# Editing an antibody against a bacterial core-binding domain protein

The target is a bacterial core-binding (CB) domain-containing protein.

Target sequence (its residues carry no prefix below): MSPTELERYHRLYELHLTNLTLQGKRPATIDAYSRAVRRISEFFDRSPDTLSTTDLKNFFASLISTHSWSTVKLDRSGLQFFYCHTLNY

Starting antibody Fv (heavy chain H: and light chain L:, each numbered sequentially): VH: EVQLVESGGGLVQPGGSLRLSCAASGFTSSFPAIHWVRQAPGKGLEWVASIVPFDGETSYADSVKGRFTISADTSKNTAYLQMNSLRAEDTAVYYCARDDIIRSTGVHIGLAYWGQGTLVTVSS VL: DIQMTQSPSSLSASVGDRVTITCRASQSIDYYLAWYQQKPGKAPKLLIYSADNLYSGVPSRFSGSRSGTDFTLTISSLQPEDFATYYCQQQYGGIATFGQGTKVEIK

Every structure here is a model, and every gain, loss or lack of change is computed rather than measured.

## Trial 1

The starting design is the first template. Its H:V52, in CDR-H2, rests against the target's G24 and R26, and L:Y92, in CDR-L3, lies on L74. What follows from V to Y at position H:52 together with Y to N at position L:92?

The pair is predicted to impair binding and is dropped. No reliable placement on the target emerges. Tyrosine may crowd the target loop, or asparagine may cover the nonpolar L74 poorly, but the effects cannot be separated.

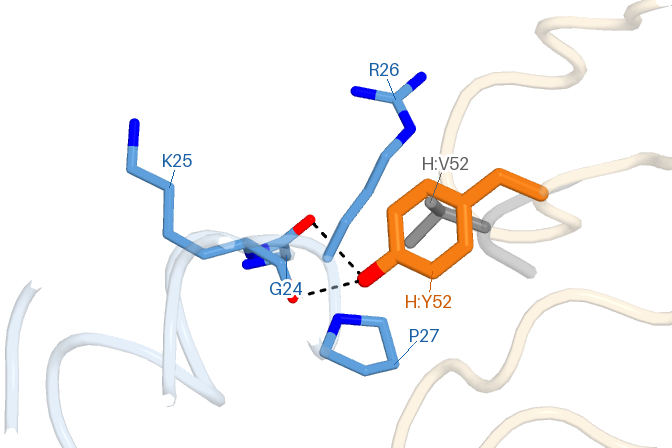
V to Y at position H:52 near G24, K25, R26 and P27, with the old side chain gray, the new one orange and target residues blue. Each close-up shows one of several predicted models, with close polar atoms joined by dashes; only those that persist from model to model count as bonds in the text.

## Trial 2

H:S50 hydrogen-bonds to R26, while H:G106, in CDR-H3, makes a backbone-to-backbone hydrogen bond with D31. How does the design fare with S to D at position H:50 and G to S at position H:106?

It comes out behind in the prediction, so the template stays. The complex cannot be modelled with confidence. Aspartate seems a natural partner for arginine but could be costly to bury, and serine may restrict a backbone shape that glycine allows. Either edit could be responsible.

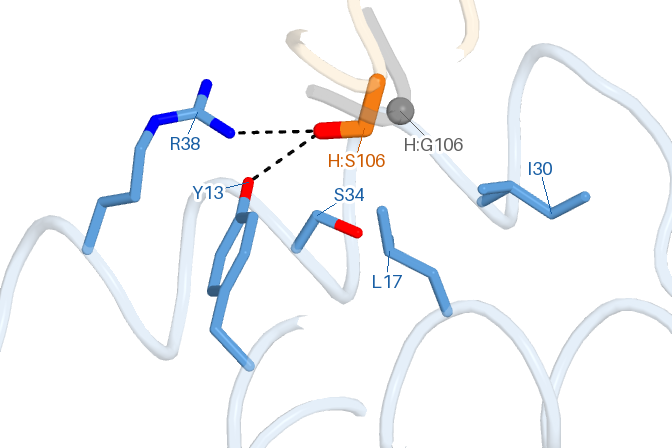
G to S at position H:106, with target residues Y13, L17, I30, S34 and R38.

## Trial 3

H:R103, in CDR-H3, only grazes L17. What does R to K at position H:103 do?

Predicted binding is essentially unchanged, and arginine stays. Lysine brushes L17 just as lightly. Both side chains are long and positive, which probably makes them interchangeable here.

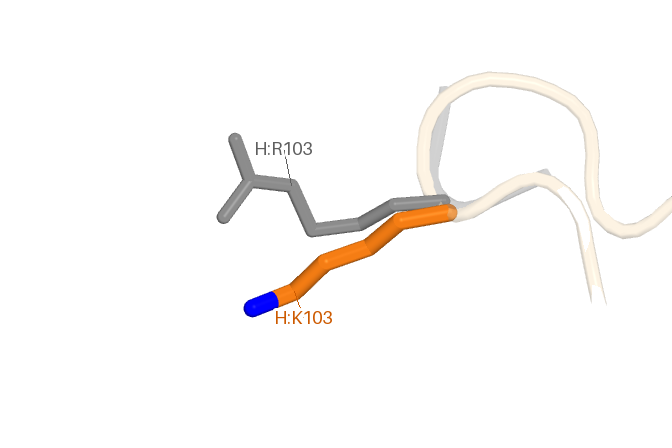
R to K at position H:103, with no target residue near enough to draw.

## Trial 4

H:F54, in CDR-H2, sits against L22 and G24, where a target helix runs into a loop. What is the effect of F to Y at position H:54?

The prediction comes out about level, and the edit is not kept. Tyrosine retains G24 but not L22. Elsewhere, L:Y92 gains S70, while H:P32 leaves P27 and L:Y31 leaves R35. The added hydroxyl seems to bring no net benefit.

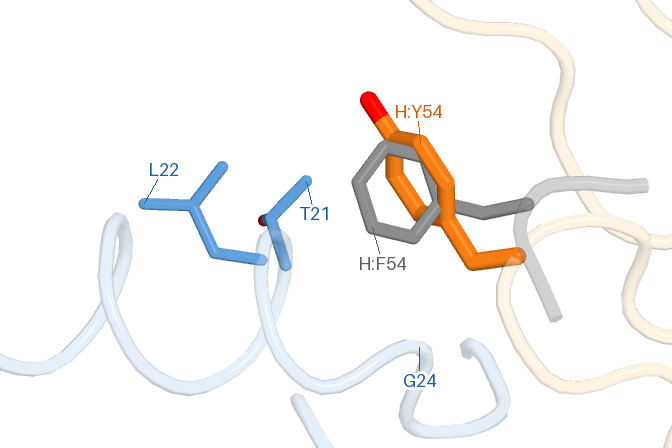
F to Y at position H:54, beside T21, L22 and G24.

## Trial 5

With H:F54 still lying on L22 and G24, how does F to L at position H:54 compare?

This edit is predicted to improve binding, and it enters the template. Leucine packs only against G24, so added contact does not explain the gain. A smaller aliphatic side chain may fit this turn more easily than a ring.

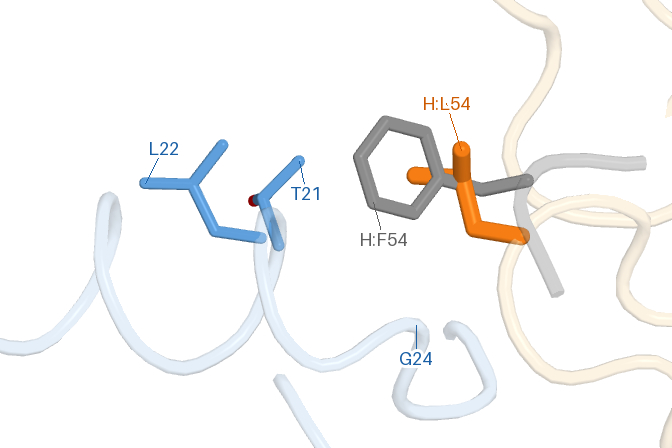
F to L at position H:54, beside T21, L22 and G24.

## Trial 6

H:L54 now rests on G24. What comes of L to I at position H:54?

The two designs are roughly tied in the prediction, so leucine remains. Isoleucine meets G24 too, suggesting that the branch point matters little between nonpolar side chains of this size.

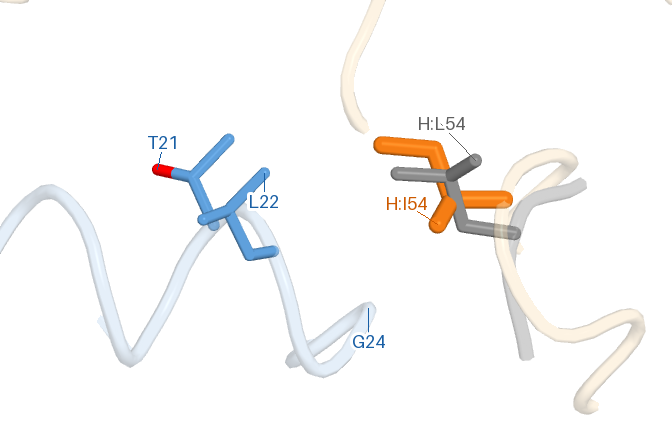
L to I at position H:54, near T21, L22 and G24.

## Trial 7

H:R103 has only its faint contact with L17. What happens with R to I at position H:103?

The variant comes out far behind in the prediction and is discarded. It has no dependable modelled position on the target. The faint contact cannot account for this. Since lysine was tolerated, the loop may need a flexible or positive side chain here, whereas branched, nonpolar isoleucine could alter its shape.

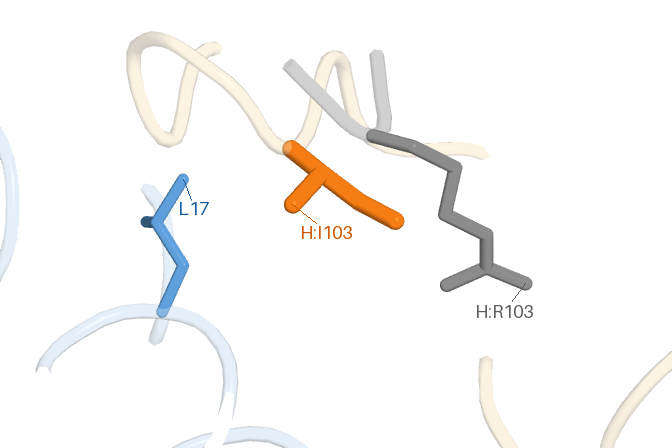
R to I at position H:103, with the two designs superimposed and target L17 drawn.

## Trial 8

H:T105, in CDR-H3, uses its backbone to hydrogen-bond with Y13 and R38. How does T to N at position H:105 turn out?

It is predicted to impair binding, and threonine is retained. Asparagine keeps the bond to Y13 but loses R38, and a hydrogen bond from L:Y32 to R35 also disappears. Threonine's branched side chain may help position the backbone that makes the contact.

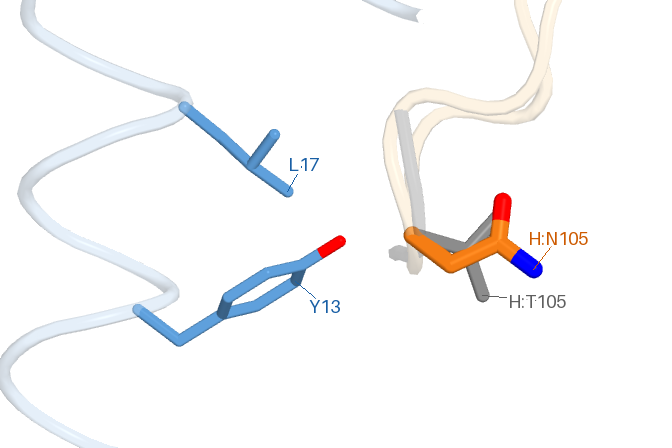
T to N at position H:105, with target residues Y13 and L17.

## Trial 9

Neither H:I34, in CDR-H1, nor L:I95, in CDR-L3, touches the target consistently. What results from I to M at position H:34 plus I to T at position L:95?

Predicted binding holds about steady, and neither edit is adopted from this trial. Both new residues stay off the target, though H:S59 loses its hydrogen bond to R26. These positions appear to tolerate the pair, unless opposing effects cancel.

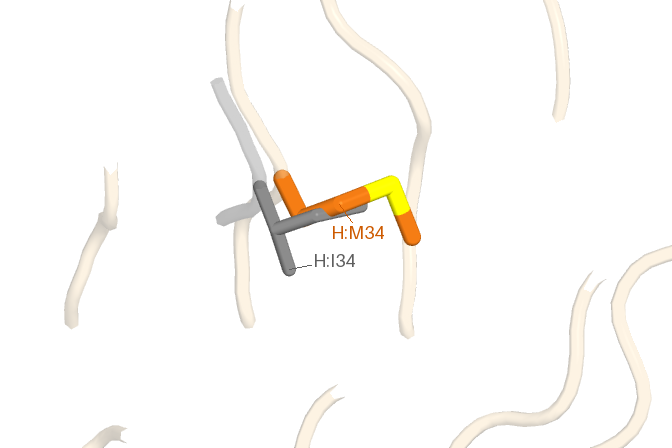
I to M at position H:34, with no target residue within drawing range.

## Trial 10

In CDR-H3, H:D99 lies against P27, and H:H108 covers P27, A28 and D31 while its backbone hydrogen-bonds to D31. What do D to L at position H:99 and H to N at position H:108 produce?

Together they come out behind in the prediction, leaving the template as it was. The antibody docks differently: H:L99 skims S65 and T66, and H:N108 packs against and hydrogen-bonds to S65. The original pair probably helps seat the loop over the helix beginning at P27, though their separate roles are unresolved.

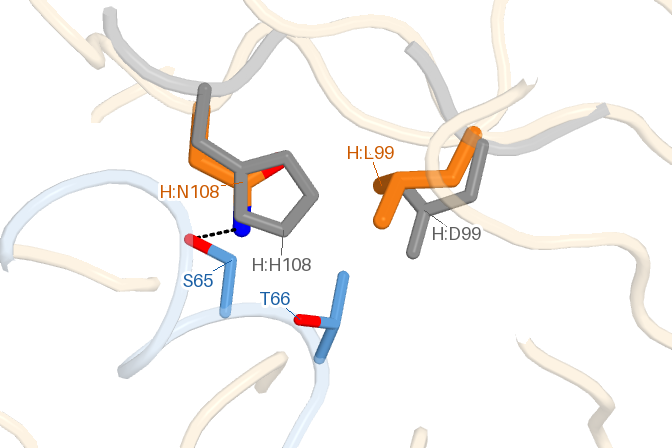
H to N at position H:108 and D to L at position H:99, with the designs superimposed and target S65 and T66 drawn.

## Trial 11

H:L54 contacts G24, and L:I95 has no lasting target contact. What is the result of L to F at position H:54 with I to P at position L:95?

The combination is predicted to impair binding severely and is set aside. No trustworthy complex is obtained. Restoring phenylalanine undoes an earlier gain, but it also leaves proline as the only difference from the starting design, which did dock. Proline restricts the backbone and lacks an amide hydrogen, so it may distort CDR-L3.

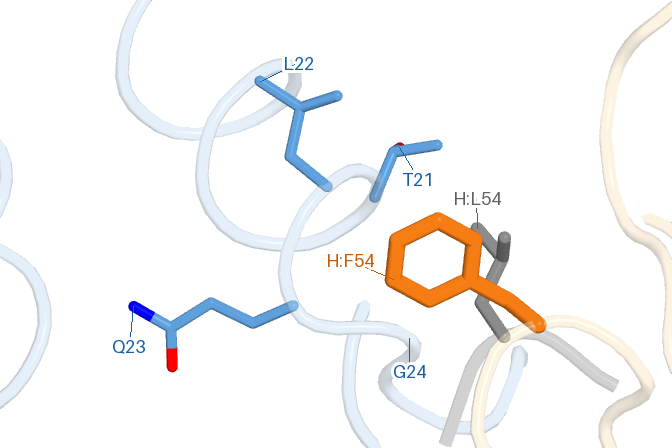
L to F at position H:54, alongside T21, L22, Q23 and G24.

## Trial 12

H:D100, in CDR-H3, lightly brushes P27, while L:I95 stays off the target. How do D to E at position H:100 and I to T at position L:95 perform?

This variant comes out ahead in the prediction, and both edits join the template. Neither new residue contacts the target steadily. Instead, L:S28 gains a hydrogen bond to S70, and L:Y31 packs against and hydrogen-bonds to D31. H:L54 leaves G24, and the hydrogen bonds from H:S59 to R26 and L:Y32 to R35 are lost.

The gain may reflect a resettling of the loops. Threonine was part of a neutral pair in trial 9, which points toward glutamate, but neither edit is tested alone.

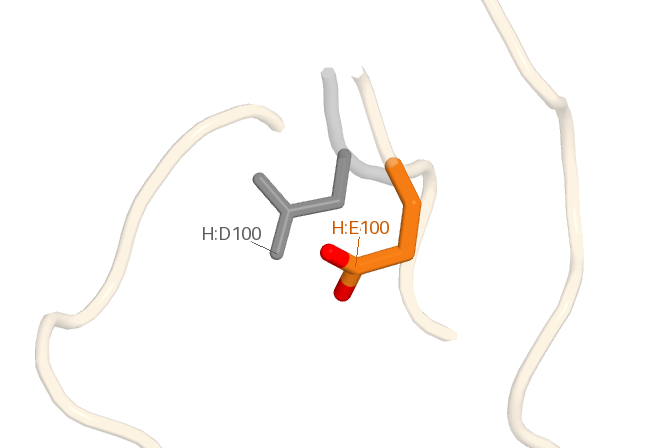
D to E at position H:100, with no target residue close enough to show.

## Trial 13

In this template H:L54 lies against L22, and H:I34 still makes no steady target contact. What follows from I to M at position H:34 and L to V at position H:54?

The pair is predicted to improve binding and is carried forward. Valine packs on G24, while methionine remains off the target. A compact side chain may suit the turn, consistent with trial 5, although methionine could contribute from within the antibody.

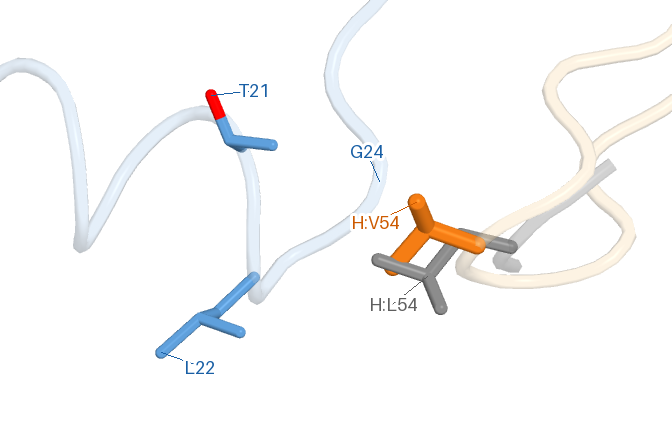
L to V at position H:54, near T21, L22 and G24.

## Trial 14

H:A33, in CDR-H1, sits against P27, and H:D55, in CDR-H2, against G24. What happens with A to F at position H:33 and D to L at position H:55?

The design falls far behind in the prediction, and both edits are rejected. Its placement on the target becomes uncertain. Phenylalanine may not fit where alanine meets P27, and leucine removes a charge that could support the CDR-H2 turn. Neither can be singled out.

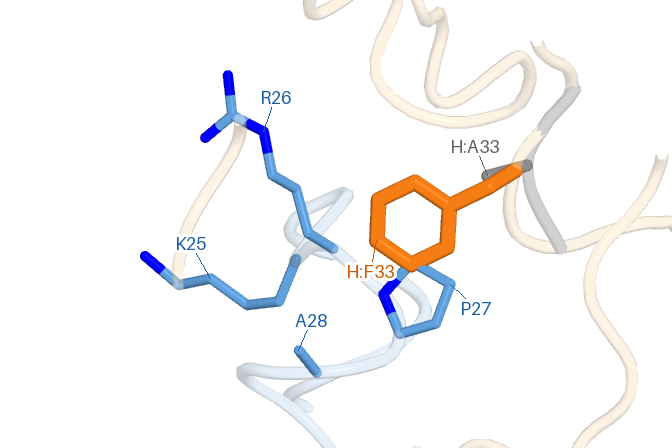
A to F at position H:33, with the designs superimposed and target K25, R26, P27 and A28 drawn.

## Trial 15

L:Y32, in CDR-L1, lies across A28, D31, A32 and L74, hydrogen-bonding to D31 and the backbone of A32. What does Y to H at position L:32 do?

It is predicted to impair binding sharply, so tyrosine stays. Histidine holds no steady target contact. L:D30 also loses its salt bridge with R35, and L:Y92 leaves S70. The smaller ring probably cannot match tyrosine's combination of broad packing and a far-reaching hydroxyl.

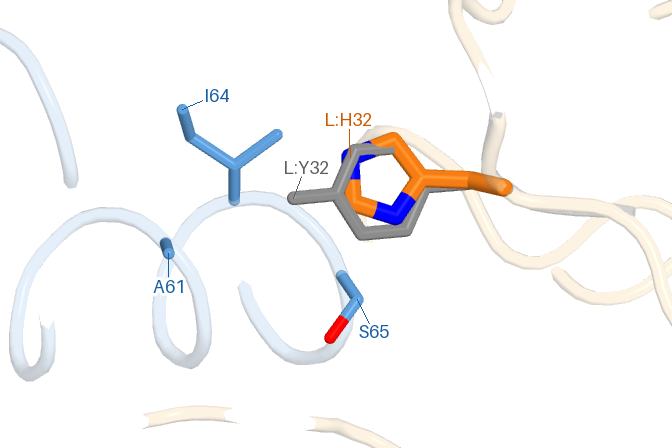
Y to H at position L:32, with the designs superimposed and target A61, I64 and S65 drawn.

## The overall best design

The template from trial 13 comes out far ahead of the start in the prediction, with a confidently modelled interface. Its net edits are I to M at position H:34, F to V at position H:54, D to E at position H:100 and I to T at position L:95.

Final sequence: VH: EVQLVESGGGLVQPGGSLRLSCAASGFTSSFPAMHWVRQAPGKGLEWVASIVPVDGETSYADSVKGRFTISADTSKNTAYLQMNSLRAEDTAVYYCARDEIIRSTGVHIGLAYWGQGTLVTVSS VL: DIQMTQSPSSLSASVGDRVTITCRASQSIDYYLAWYQQKPGKAPKLLIYSADNLYSGVPSRFSGSRSGTDFTLTISSLQPEDFATYYCQQQYGGTATFGQGTKVEIK

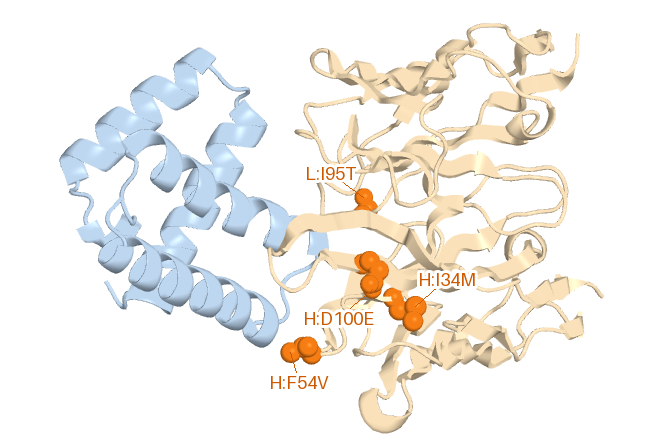
The whole final complex, with the target pale blue, the antibody pale orange and side chains that differ from the start as orange spheres.

## What this target wants

At the G24 to R26 loop, the predictions favor compact nonpolar side chains at H:52 and H:54, with acidic H:E57 pairing with R26. P27 is surrounded by small H:A33 and by H:D99, H:I101 and H:H108. CDR-H3 also supplies backbone hydrogen bonds, from H:T105 to Y13 and from H:G106 and H:H108 to D31.

On the light chain, they favor tyrosine at L:32, spanning A28, D31, A32 and L74. L:Y31 covers D31 and R35, acidic L:D30 meets R35 and T71, and L:Y92 lies on S70 and L74.

Positions with little direct contact matter too: the predictions favor arginine or lysine at H:103, and the pairing of H:E100 with L:T95. They argue against isoleucine at H:103, asparagine at H:105, proline at L:95 and histidine at L:32. Large rings at H:33 or H:52 also call for caution, though that evidence comes only from paired edits.